Target, small ribosomal subunit protein bS16 from Myxococcia: MVRVRMTRKGTSKRSFFRIVVADERSPRDGRFIEQVGWYDPLPNPAKVKLNLERYRHWLKVGARPTETVAQIAKRYEKALSAAKQ

Starting antibody Fv, heavy and light variable domains: VH: QVQLVQSGAEVKETGESLNISCKVSGNNFTDYSISWVRQMPGNGLEWMGRIAPLVSVTNYRPSFQGHVTISADKSTSTAYLQWRSLKASDTAMYYCARRNSGFGELLIYDPDSNIWGQGTMVTVSS VL: EIVMTQSPLTLPVTPGAPASISCRSSQSLLNEYGNNLLDWYLQKPGQSPQLLIYLASNRFSGVPDRFSGSGSGTDFTLKISRVEAEDVGVYYCMQNTYTQDFGQGTRLEIK

The site comprises a loop from Pro41 to Ala46, strand residues including Phe17, Tyr39 and Lys47, and a helical face running from Thr68 past Arg75. Binder residues are labelled heavy or light and numbered sequentially along each chain; residues without a chain label are the target's. All structures and binding effects here come from computational prediction, not from laboratory measurement.

## Design 1

Heavy Tyr109→Arg/light Asn96→Asp is predicted to bind more tightly than the starting antibody. Light Asp96 keeps the backbone hydrogen bond to Asn44 and adds a side-chain one, a natural pairing of carboxylate and amide. Heavy 109 has no stable contact before or after, so the aspartate is the likelier cause, though it is not tested alone. This becomes the working design.

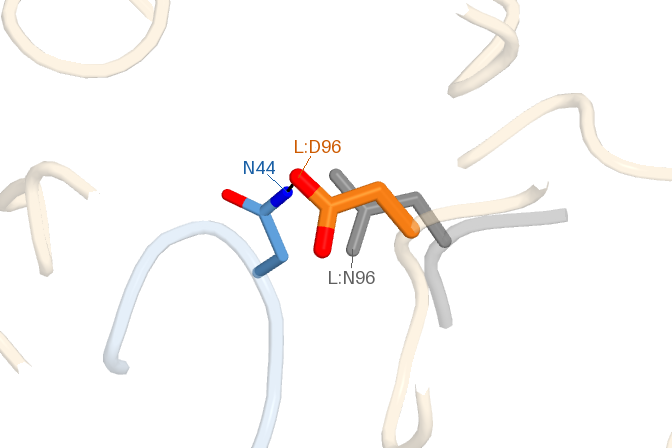
Light Asn96→Asp beside Asn44, with the old side chain gray, the new one orange and the target blue. In every panel, a dashed line is a polar contact in that particular model; the discussion ignores those that don't recur across predictions.

## Design 2

With heavy Asn28→Ser/light Thr97→Asp, predicted binding holds steady. Light 97, previously just grazing the loop, now hydrogen-bonds to the Asn44 backbone, but light Asp96 loses its side-chain bond to that residue, so the changes may cancel. Heavy 28 stays off the target. Neither substitution is kept.

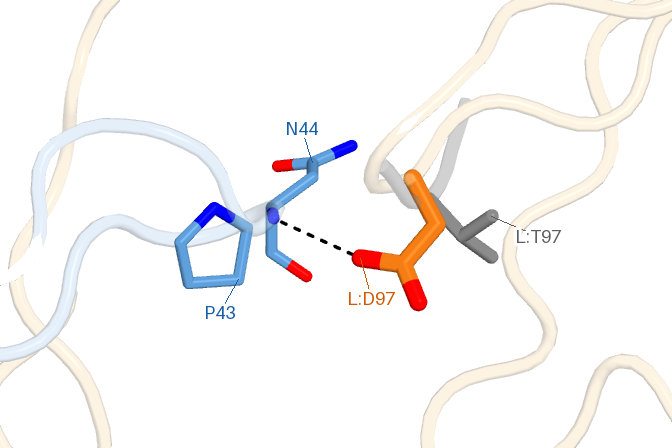
Light Thr97→Asp near Pro43 and Asn44.

## Design 3

All told, the heavy Asp31→Phe/Ser101→Val/Phe103→Pro/Ile108→Leu variant is expected to bind about as well as the working design. Heavy Pro103 retains Val48, Arg75 and Tyr76 but loses Tyr39, Ala46 and Ile72. Heavy Phe31 trades a salt bridge to Arg75 for packing and a backbone bond, heavy Leu108 adds contact with Asn44, and heavy Val101 only skims the surface. New hydrogen bonds from heavy Arg99 and heavy Asn100 may help offset the losses. The working design stands.

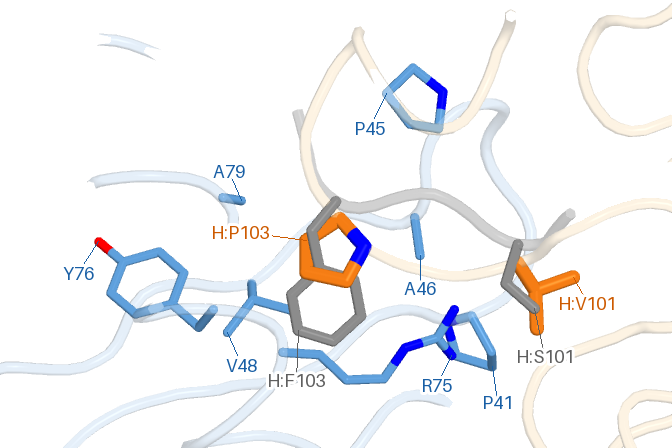
Heavy Phe103→Pro/Ser101→Val amid Ala46, Val48, Arg75 and Tyr76.

## Design 4

Once heavy Glu105→Asp/light Leu37→Tyr/light Asp96→Met/light Tyr98→Lys is made, the modelled interaction is undermined. Light Tyr98 hydrogen-bonds to Arg14 and rests against Leu42 and Pro43; lysine gives this up and puts a positive charge near Arg14. Light Met96 also forfeits the side-chain bond to Asn44. These costs plausibly outweigh the wider loop contact of light Tyr37, while heavy 105 remains uninvolved. Nothing carries forward.

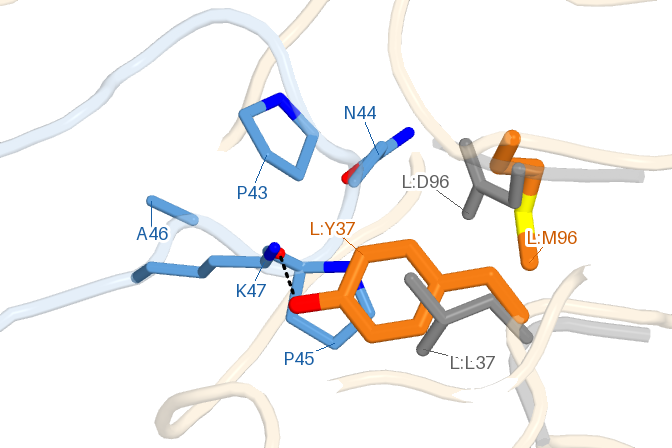
Light Leu37→Tyr/Asp96→Met along Pro43 to Lys47, with the old binder overlaid on the new pose.

## Design 5

Heavy Leu54→Ile/heavy Asn59→Asp/light Asp96→Gln/light Tyr98→His is predicted to bind far more loosely than the working design. Heavy Ile54, branched nearer its backbone, keeps Ile72 and reaches Tyr39 but leaves Thr68 and Gln71. Light Gln96 retains only the backbone bond to Asn44, and light His98 bonds to the Leu42 backbone while losing Arg14 and Pro43. Heavy Asp59 settles against Leu42. With losses in several places, no single substitution can be blamed, and all are dropped.

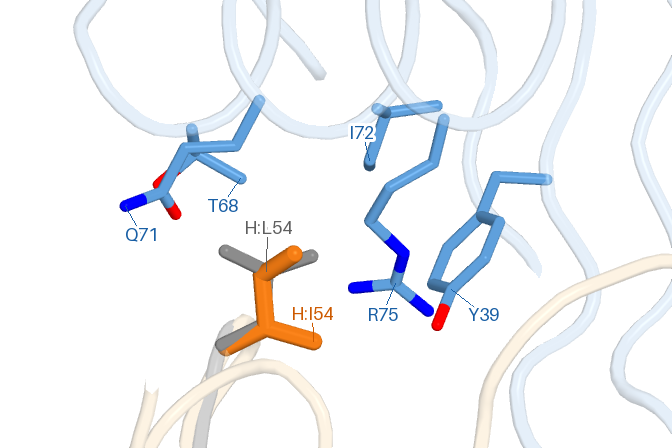
Heavy Leu54→Ile among Tyr39, Thr68, Gln71 and Ile72.

## Design 6

With heavy Leu54→Pro/Leu107→Gln, predicted binding weakens. Heavy Pro54 gains Tyr39 but loses Gln71, and its ring may constrain the antibody loop. Heavy Gln107 forms a hydrogen bond to Asn44 where leucine had no lasting contact, evidently too little to compensate. The pair is set aside.

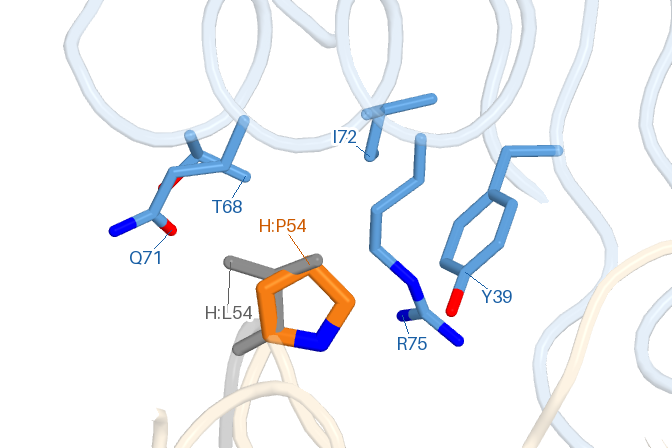
Heavy Leu54→Pro near Tyr39, Thr68, Gln71 and Ile72.

## Design 7

All told, the heavy Arg50→Ser/heavy Asn59→Tyr/heavy Phe103→Lys/light Tyr98→Phe variant is predicted to bind more weakly. Heavy Phe103 fills a largely hydrophobic pocket formed by Tyr39, Ala46, Val48, Ile72, Arg75 and Tyr76. Lysine, costly to bury and alike in charge to Arg75, makes no lasting contact. Heavy Ser50 loses the bond to the Leu42 backbone, and light Phe98 the bond to Arg14. Heavy Tyr59 packing against Leu42 seems a small return, and the working design is unchanged.

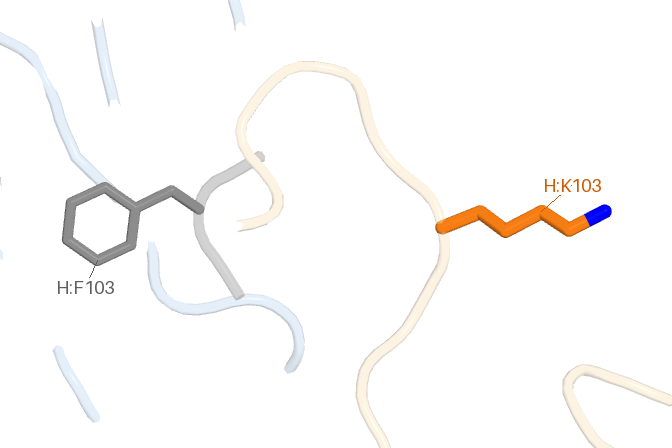
Heavy Phe103→Lys with the old binder overlaid on the new pose, and no target residue close enough to draw.

## Design 8

Once heavy Val55→Leu/Asn59→Phe is made, the computed interaction is severely undermined. Heavy Leu55 still meets Met6, Phe17 and Tyr39 but exchanges Pro41 for Thr68. Heavy Phe59 packs against Leu42, which asparagine only brushed. The contacts do not explain so large a drop, though the bulkier side chains may fit poorly. Both are discarded.

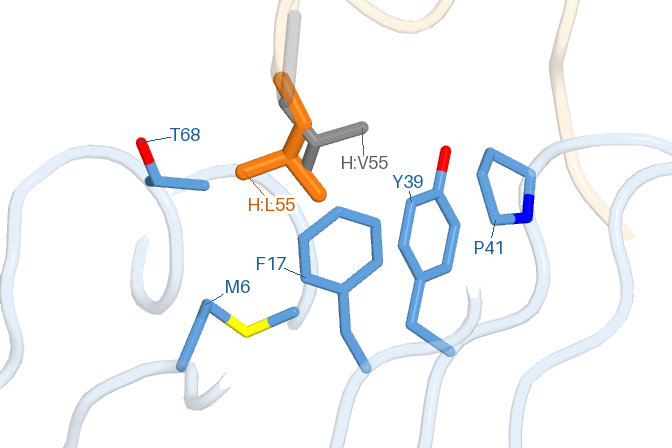
Heavy Val55→Leu among Met6, Phe17, Tyr39, Pro41 and Thr68.

## Design 9

Heavy Ala52→Asp/heavy Glu105→Ile/heavy Leu107→Tyr/light Thr97→Asp is expected to bind more tightly than the working design. Heavy Asp52 hydrogen-bonds to Tyr39 and packs on Pro41, which alanine scarcely reached. Heavy Tyr107 gains contact with Pro45, while heavy 105 stays clear. Light Asp97 makes a backbone bond with Asn44 and takes over the Lys47 salt bridge from light Glu32.

The same light substitution brought no predicted gain in design 2, so its partners here probably matter. All four enter the working design.

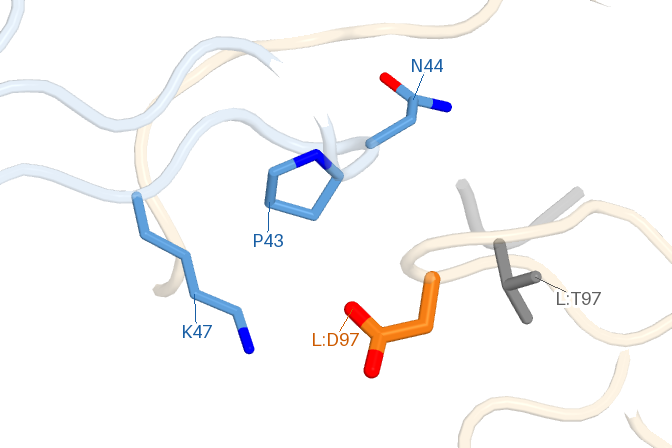
Light Thr97→Asp near Pro43, Asn44 and Lys47.

## Design 10

With heavy Ser101→Thr/Phe103→Glu, expected binding weakens. Heavy Glu103 only grazes the pocket that phenylalanine filled and forms no salt bridge with Arg75. Heavy Thr101 gains a backbone bond to Ala46, apparently insufficient recompense. Both charges have now failed to occupy this pocket, whereas nonpolar proline kept part of it. Neither substitution is retained.

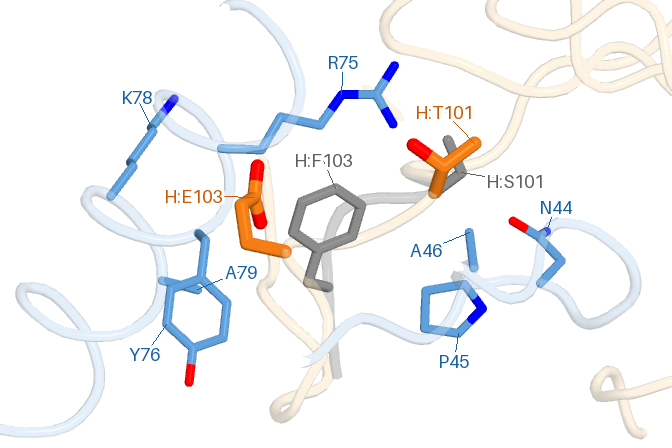
Heavy Phe103→Glu/Ser101→Thr near Ala46, Arg75, Tyr76 and Ala79.

## Design 11

All told, the heavy Asp31→Leu/light Asp96→Thr variant is predicted to bind more weakly. Heavy Leu31 stays against Arg75 but loses the hydrogen bond to Gln71 and offers no complementary charge. Light Thr96 bonds to the backbone of Asn44 instead of its side chain. Either change could be responsible, and both aspartates stay.

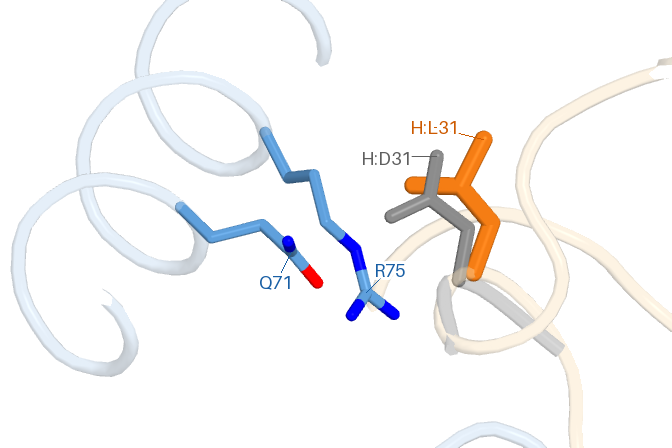
Heavy Asp31→Leu beside Gln71 and Arg75.

## Design 12

Once heavy Ser101→Phe/light Tyr98→Arg is made, the predicted interaction is greatly undermined. In the current working design, light Tyr98 hydrogen-bonds to Asp40. Arginine makes a salt bridge there and keeps Leu42 and Pro43, but brings its charge close to Arg14. Heavy Phe101 touches Arg75 as faintly as serine did, while heavy Asp31 and heavy Asn59 lose hydrogen bonds. Repulsion and poorly accommodated bulk may both contribute. The pair is dropped.

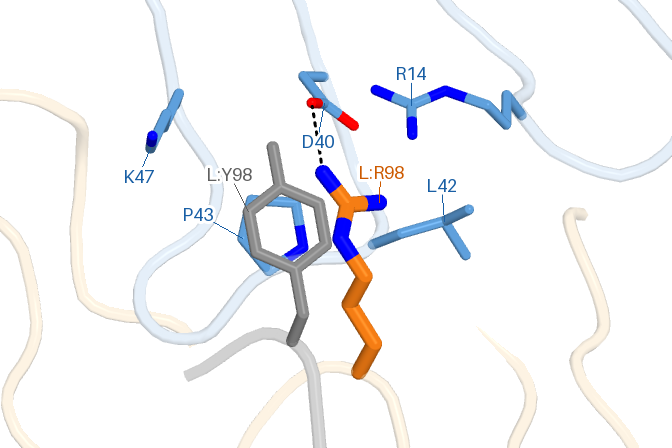
Light Tyr98→Arg among Arg14, Asp40, Leu42 and Pro43.

## Design 13

Heavy Asp31→Gly/heavy Asn100→Ala/heavy Ser101→Gly/light Tyr98→Phe is expected to bind more loosely than the working design. Heavy Gly31 keeps only its backbone bond to Arg75. Light Phe98 still covers Leu42 and Pro43 but lacks the hydroxyl that bonded to Asp40. Heavy 100 and 101 had little contact to lose, although glycine may loosen their loop. None is carried forward.

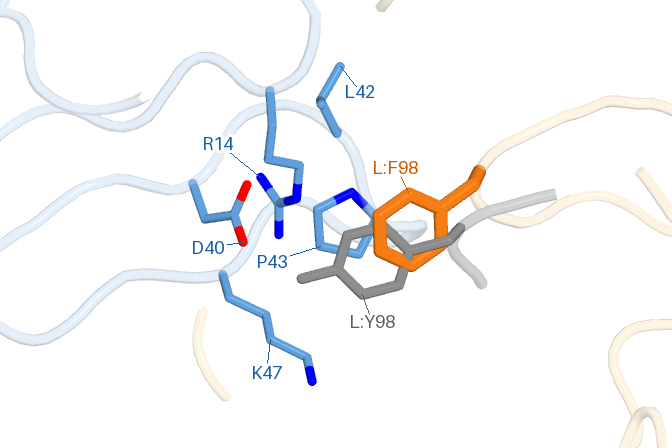
Light Tyr98→Phe among Arg14, Asp40, Leu42 and Pro43.

## Design 14

With heavy Ser33→His/Arg99→Thr, predicted binding improves. Heavy Ser33 bonded to Asn44; the larger histidine reaches the backbones of Pro41 and Pro43 and packs against Asn44 and Ala46. Heavy Thr99 supplies a hydrogen bond to Asn44, which arginine hardly touched. The two appear complementary, one gripping the loop backbone and the other satisfying the asparagine. Both join the working design.

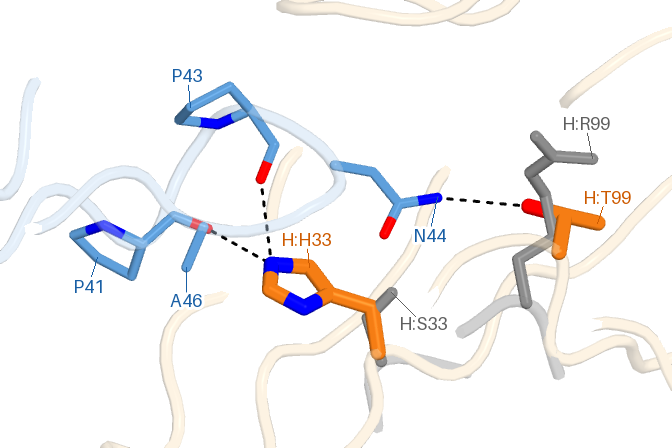
Heavy Ser33→His/Arg99→Thr against Pro41, Pro43, Asn44 and Ala46.

## Design 15

All told, the heavy Leu54→Tyr/Ser101→Trp variant is expected to bind much more weakly. Heavy Tyr54 keeps Thr68 and Gln71 but loses Tyr39 and Ile72. Heavy Trp101 gains packing on Arg75, yet heavy Thr30 and heavy His33 lose their bonds to Gln71 and Pro41, and heavy Phe103 leaves Ile72. The large rings probably displace their neighbours, and neither is kept.

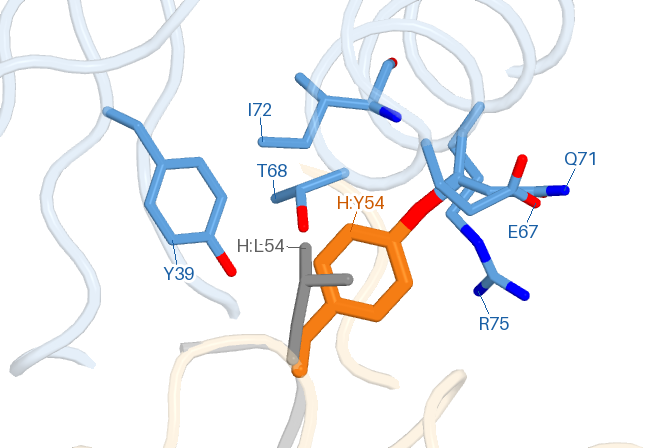
Heavy Leu54→Tyr near Tyr39, Thr68, Gln71 and Ile72.

## The resulting antibody

Design 14 is the best overall, with a confidently modelled interface and much stronger predicted binding than the start. It carries heavy Ser33→His/Ala52→Asp/Arg99→Thr/Glu105→Ile/Leu107→Tyr/Tyr109→Arg and light Asn96→Asp/Thr97→Asp.

Final sequences: VH: QVQLVQSGAEVKETGESLNISCKVSGNNFTDYHISWVRQMPGNGLEWMGRIDPLVSVTNYRPSFQGHVTISADKSTSTAYLQWRSLKASDTAMYYCARTNSGFGILYIRDPDSNIWGQGTMVTVSS VL: EIVMTQSPLTLPVTPGAPASISCRSSQSLLNEYGNNLLDWYLQKPGQSPQLLIYLASNRFSGVPDRFSGSGSGTDFTLKISRVEAEDVGVYYCMQDDYTQDFGQGTRLEIK

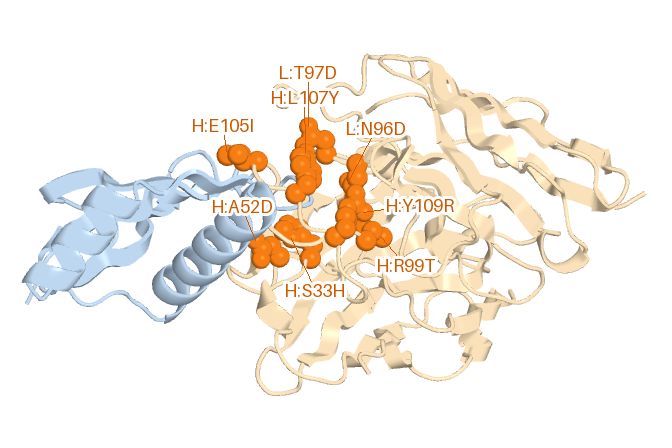
The final complex, target pale blue and binder pale orange, with side chains that differ from the start as orange spheres.

## What the target wants

Because substitutions came in groups, individual preferences are inferences. Around the Pro41 to Ala46 loop, the predictions favor hydrogen-bonding side chains: heavy His33, Arg50 and Asn59 for its backbone, and heavy Thr99 and light Asp96 for Asn44. Nearby, heavy Asp52 suits Tyr39, light Asp97 suits Lys47, and heavy Tyr107 covers Pro45. Light Tyr98 offers both a ring for Leu42 and Pro43 and a hydroxyl for Asp40.

Toward the helix and strands, they favor fitted hydrophobic residues: heavy Phe103 in the pocket by Val48 and Tyr76, heavy Leu54 against Ile72, and heavy Val55 against Phe17 and Pro41. Heavy Asp31 complements Arg75, although phenylalanine there and proline at heavy 103 were tolerated together in one design.

The predictions argue against either charge at heavy 103, positive charge at light 98 near Arg14, aromatic bulk at heavy 59 or 101, and replacing heavy Leu54 or light Asp96.